# A nanobody against the UPF0102 protein HMPREF9628_01986

The surface this nanobody covers runs along a strand of its target, across neighboring loops and onto a helix, mixing hydrophobic side chains with exposed backbone and a few charges. The target is the UPF0102 protein HMPREF9628_01986 from Peptostreptococcaceae.

Target sequence: MKIFNFIKGRQGENLAQEYLEKNGYKIIQKNYRTKFAEIDIIAKKDNILSFIEVKSRNSDSFGRPYEAVSESKIKKIRKNAEIFLSTTDVSYDGISFDIIEIFFYSKSINHIKSAF

Starting nanobody: EVQLVESGGGLVQPGGSLRLSCAASGRTLSDYSMAWFRQAPGQEREFVAGIMAGSDITLYADSVRGRFTNSRDNSKNTLYLQMNSLRAEDTAVYYCAATGPGKYRVDKSSSFYDYWGQGTLVTVSS

All structures and binding effects here are computed, not measured. Residues are numbered sequentially along each chain, without an antibody numbering scheme.

The binder's CDR3 loop forms backbone hydrogen bonds with the target's Asp93, Ile95, Phe97 and Ser114. CDR2 rests against Tyr92, Ile95 and Phe97 and reaches the helix at Arg78 and Glu82. Every substitution is in the binder, and each variant is compared with its parent, the best design so far.

## Tyr104Ala/Arg105Tyr

In CDR3, Tyr104 lies against the target's Arg78, Ser114, Ala115 and Phe116 and bonds through its backbone to Phe97 and Ser114. Arg105 contacts Ser96. Does this pair make the binder less effective?

Yes, far less, by prediction. No reliable bound structure emerges. Losing the large ring is a plausible cause, though Arg105Tyr may share the blame.

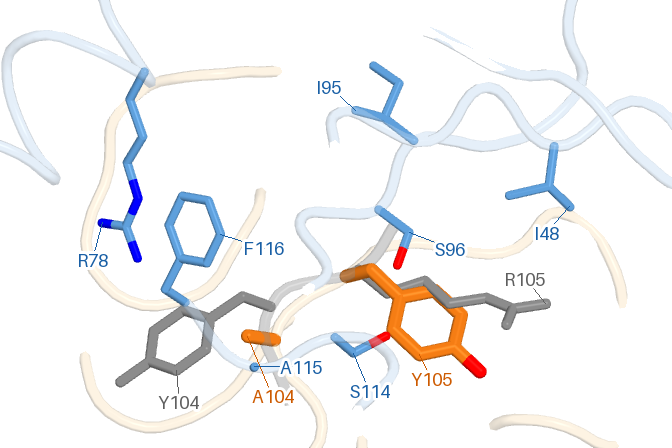
Tyr104Ala/Arg105Tyr laid onto the parent's pose near Arg78, Ser96 and Phe116, with old side chains gray, new ones orange and target residues blue. The close-ups each come from a single predicted structure, whose polar contacts are dashed; the discussion ignores those that don't recur across predictions.

## Lys103Gln/Lys108Thr

Also in CDR3, Lys103 grazes the target's Ser114, while Lys108 holds Asp93 with a salt bridge and a backbone hydrogen bond. How would a binder with both substitutions fare?

Likely far worse than the parent, and the complex cannot be modelled with confidence. Threonine cannot make the salt bridge, which may matter, but two positive charges vanish at once.

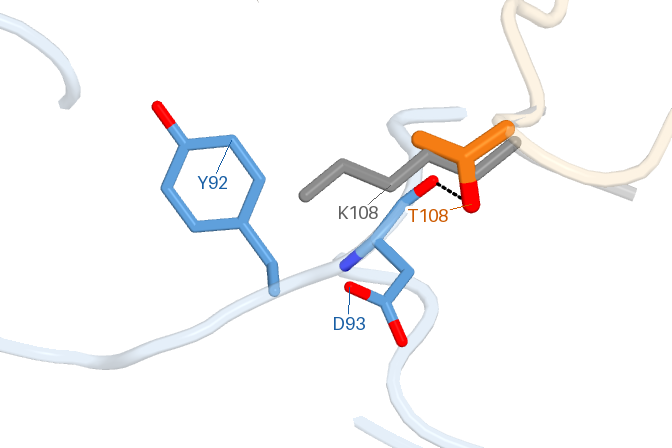
Lys108Thr beside the target's Tyr92 and Asp93.

## Leu59Asp

Leu59, in CDR2, rests on the target's Tyr92. Would aspartate leave binding unaffected?

No, predicted binding drops sharply, leaving no trustworthy pose. A carboxylate is probably costly to bury against this largely hydrophobic patch, especially near the target's Asp93.

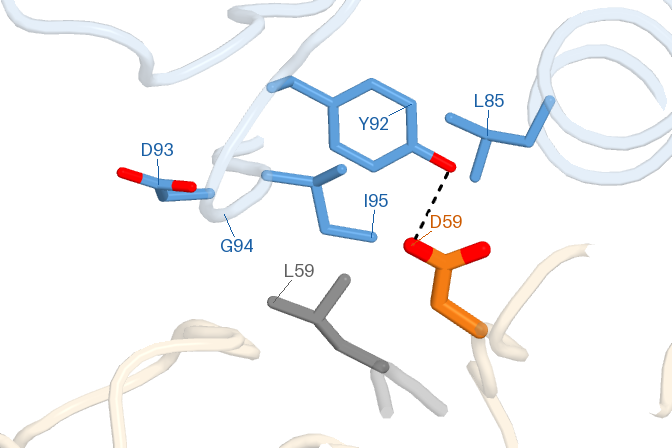
Leu59Asp with the target's Leu85 and Tyr92 through Ile95.

## Ile57Phe/Tyr104Phe

Ile57, in CDR2, touches the target's Glu82 and Phe97, and Tyr104 spans from Arg78 to Phe116. Are phenylalanines at both positions a help, a hindrance or neither?

A hindrance, the prediction says. Phe57 trades Phe97 for Leu85 and Ile95, while Phe104 loses Arg78 and the backbone bond to Phe97. The binder's Gly54 loses its bond to Arg78, and Lys108 exchanges its salt bridge for a bond to the Tyr92 backbone. Either substitution could be shifting the fit.

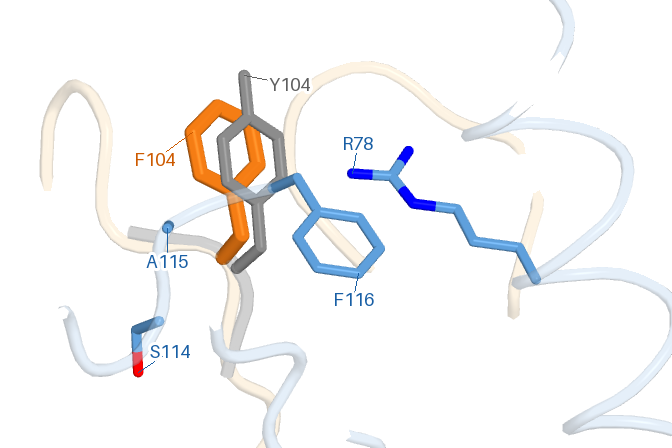
Tyr104Phe among the target's Arg78, Ser114, Ala115 and Phe116.

## Gly54Ala

The backbone of Gly54, in CDR2, hydrogen-bonds to the target's Arg78. Does alanine weaken the binder?

No, it is predicted to be about equally effective. The bond survives, suggesting room for a methyl group but no reward for it. The starting design remains the parent.

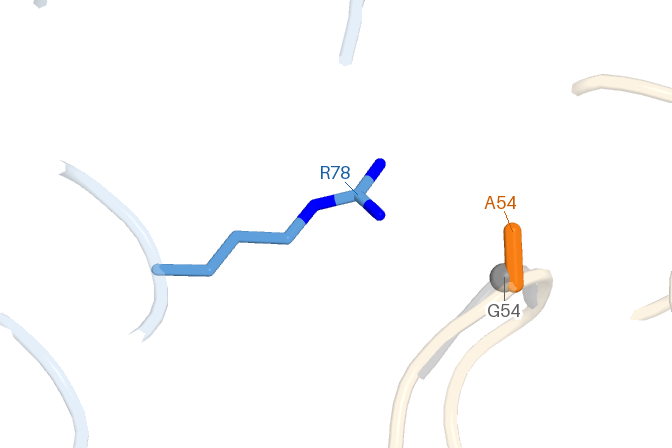
Gly54Ala next to the target's Arg78.

## Val106Leu

Val106, in CDR3, pairs its backbone with the target's Ile95. How would leucine compare?

Likely better than the parent. The backbone bond stays and no new contact appears, so the reason is uncertain, though leucine may sit more comfortably beside the hydrophobic Ile95. This variant becomes the parent.

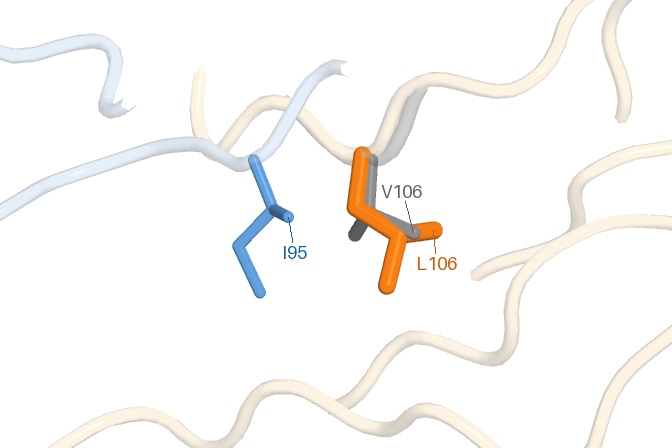
Val106Leu beside the target's Ile95.

## Met52Leu/Thr99Ser

Met52, in CDR2, contacts the target's Ile95 and Phe97; Thr99, in CDR3, has no lasting contact. Is binding indifferent to this pair?

No, computed binding rises. Leu52 keeps only Phe97 and Ser99 stays out of contact, but the binder's Leu59 now meets Gly94 and Leu106 settles against Ile95. The hydrophobic cluster seems to fit more snugly, though neither substitution can be credited alone. Both are carried forward.

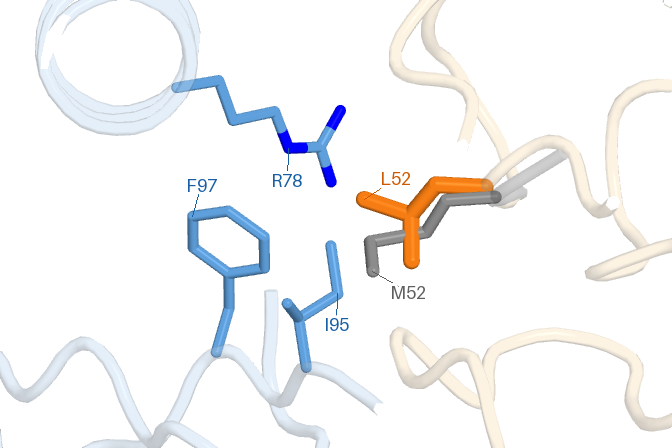
Met52Leu with the target's Arg78, Ile95 and Phe97.

## Gly102Pro/Tyr104Lys

Gly102, in CDR3, brushes the target's Ser114, and Tyr104 still lies against Arg78 and Ser114 through Phe116. What is the verdict on proline and lysine here?

A large predicted hindrance. Lys104 brings a positive charge close to Arg78 and loses Ala115 and the Ser114 backbone bond. Pro102 makes no stable contact, and the recent gains at Leu59 and Leu106 disappear. Charge repulsion and a stiffened loop could both contribute.

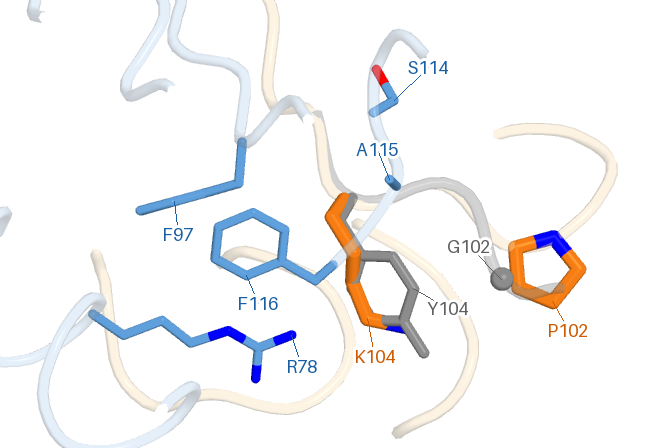
Gly102Pro/Tyr104Lys near the target's Arg78, Phe97 and Ser114 through Phe116.

## Asp107Leu

Asp107, in CDR3, only skims the target's Ile48, Asp93 and Gly94. Does leucine make the binder less effective?

Yes, much less in the model. Leu107 does press against Ile48 and Gly94, while the binder's Tyr104 loses Arg78. These contacts hardly explain so large a drop; perhaps aspartate helps shape the loop.

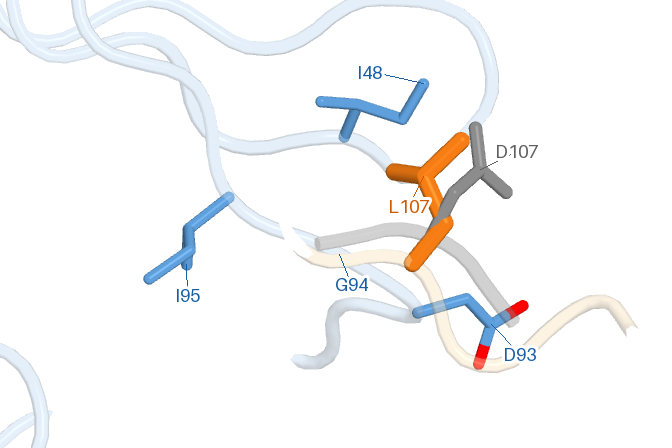
Asp107Leu near the target's Ile48, Asp93, Gly94 and Ile95.

## Ser55Ile/Lys108Arg

Ser55, in CDR2, lightly touches the target's Arg78, and Lys108 pairs with Asp93. How would the binder fare with both replaced?

Likely far worse than the parent. Arg108 preserves the Asp93 interactions and Ile55 leans on Arg78, but the binder's Gly54 loses its bond to Arg78 and Leu106 leaves the side of Ile95. Added bulk at either position may displace the loops.

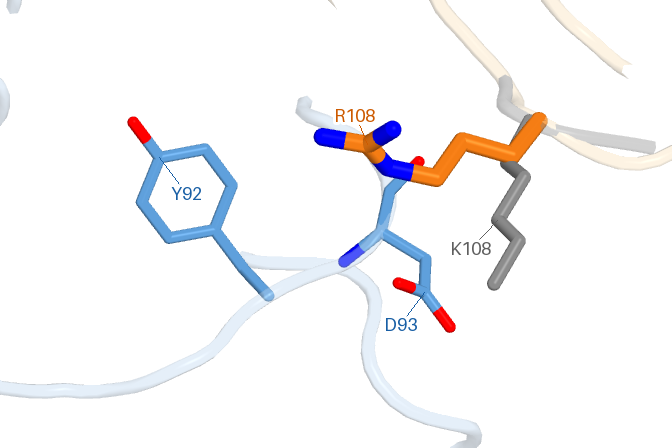
Lys108Arg beside the target's Tyr92 and Asp93.

## Leu59Val/Leu106Pro

Leu59 now covers the target's Tyr92, Gly94 and Ile95, and Leu106 both touches Ile95 and bonds to its backbone. Would this pair leave binding unchanged?

No, expected binding falls steeply, and no dependable pose is found. Proline lacks the amide hydrogen used in strand pairing, and valine has a shorter reach, so either could be responsible.

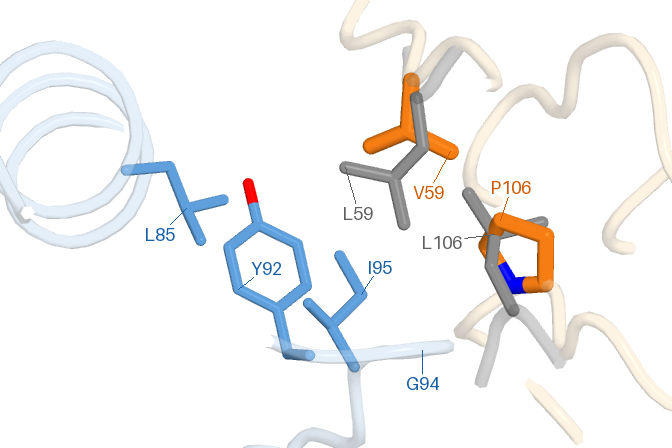
Leu59Val/Leu106Pro laid onto the parent's pose near the target's Leu85, Tyr92, Gly94 and Ile95.

## Leu52Asn/Gly102Gln

Leu52 rests on the target's Phe97, while Gly102 sits at the fringe near Ser114. Do these substitutions help, hinder or do neither?

They are predicted to hinder badly. Asn52 only grazes Ile95 and Phe97, and Gln102 adds no contact. The binder's Ile57 gains Ile95, but Leu59 and Leu106 stop resting on it, and Tyr104 loses Arg78. A polar amide probably suits this hydrophobic cluster poorly, although losing glycine may also matter.

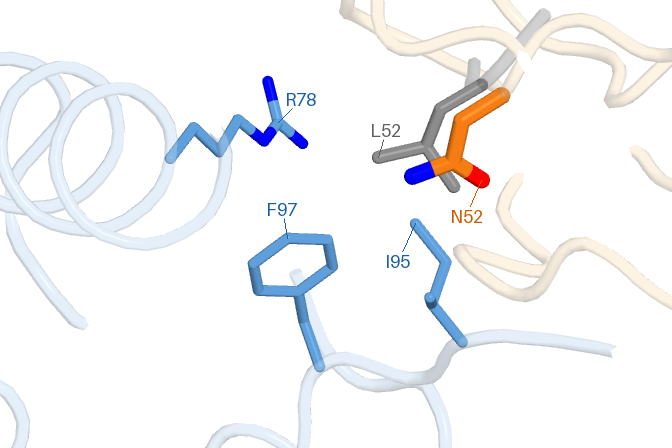
Leu52Asn with the target's Arg78, Ile95 and Phe97.

## Leu29Phe

Leu29, in CDR1, makes no sustained contact with the target. Does phenylalanine reduce the binder's effectiveness?

No, the two are computed to be about equal. Phe29 also stays clear of the target, and the parent is kept.

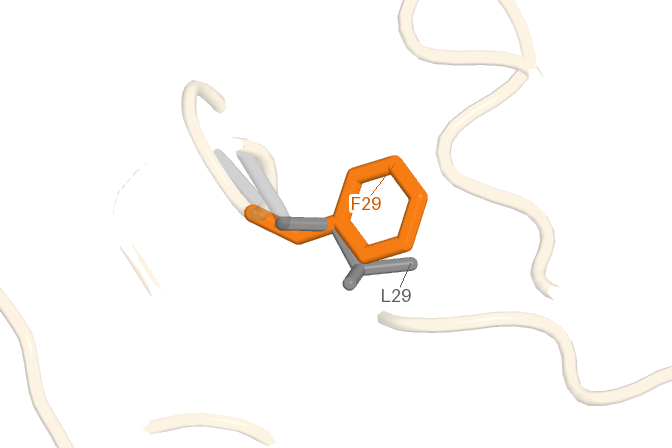
Leu29Phe, with no target residue close enough to draw.

## Leu106Tyr

Leu106 lies against the target's Ile95 and pairs with its backbone. How would tyrosine fare?

Likely far worse than the parent. Tyr106 keeps both interactions, but the binder's Leu59 loses Gly94 and Tyr104 loses its backbone bond to Ser114. The ring may be too bulky, pushing neighbors out of place.

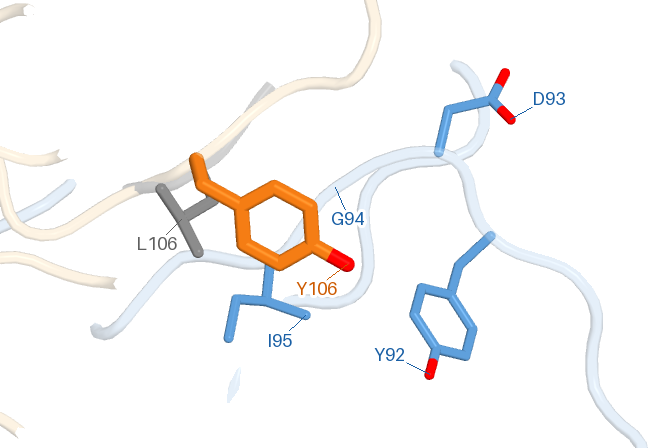
Leu106Tyr beside the target's Tyr92 through Ile95.

## Leu29Phe/Ser33Thr

Neither Leu29 nor Ser33, both in CDR1, holds a contact with the target. Is binding unaffected when they change together?

No, predicted binding rises. Neither new residue engages the target, and Tyr104 even loses Arg78, so contacts do not explain the gain. Since Leu29Phe alone was neutral, Ser33Thr seems responsible, by itself or together with Phe29. Both are kept.

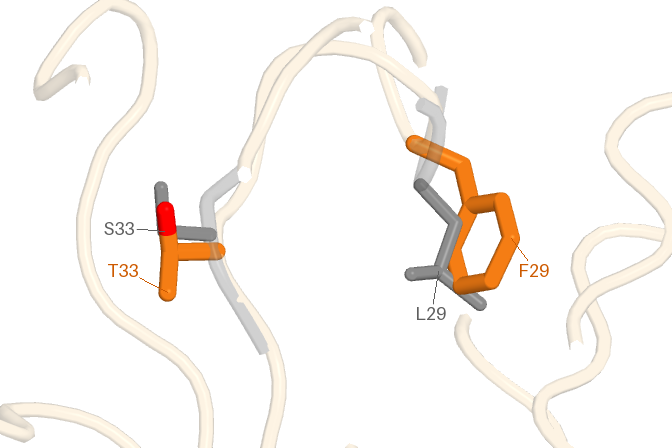
Leu29Phe/Ser33Thr, with no target residue near enough to show.

## What this target wants

The best design carries Leu29Phe/Ser33Thr/Met52Leu/Thr99Ser/Val106Leu. Its interface is modelled with confidence, and it is predicted to bind far better than the start.

Final nanobody: EVQLVESGGGLVQPGGSLRLSCAASGRTFSDYTMAWFRQAPGQEREFVAGILAGSDITLYADSVRGRFTNSRDNSKNTLYLQMNSLRAEDTAVYYCAASGPGKYRLDKSSSFYDYWGQGTLVTVSS

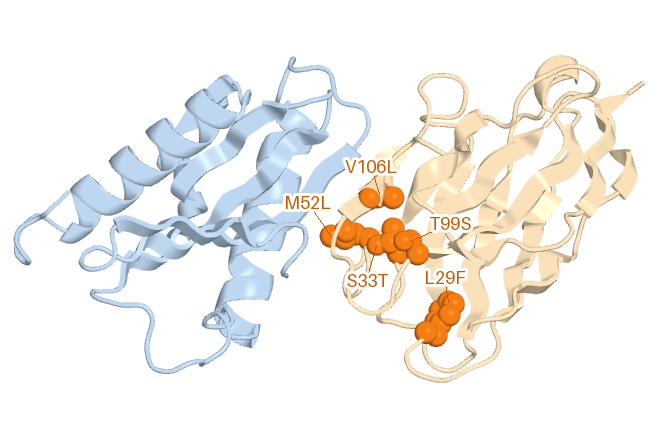
The final complex, with the target pale blue, the binder pale orange and side chains that differ from the start as orange spheres.

The predictions favor a CDR3 whose backbone pairs with the target: position 104 with Phe97 and Ser114, 106 with Ile95, and 108 with Asp93. Leucine suits 106 better than valine or tyrosine, and Asp107 is much preferred to leucine. Tyr104, Arg105 and Lys108 are the safest choices, although they were only replaced in pairs and the final model lacks the Lys108 salt bridge.

In CDR2, the predictions favor medium-sized aliphatic side chains at 52, 57 and 59, covering the target's Phe97, Ile95 and Tyr92, with glycine or alanine at 54 bonding to Arg78. Modest changes outside the contact surface can also help.

They argue against a negative charge at 59 and a bulky ring at 106. Less certainly, since these came with other substitutions, they discourage a polar residue at 52, a positive charge at 104 and proline within CDR3.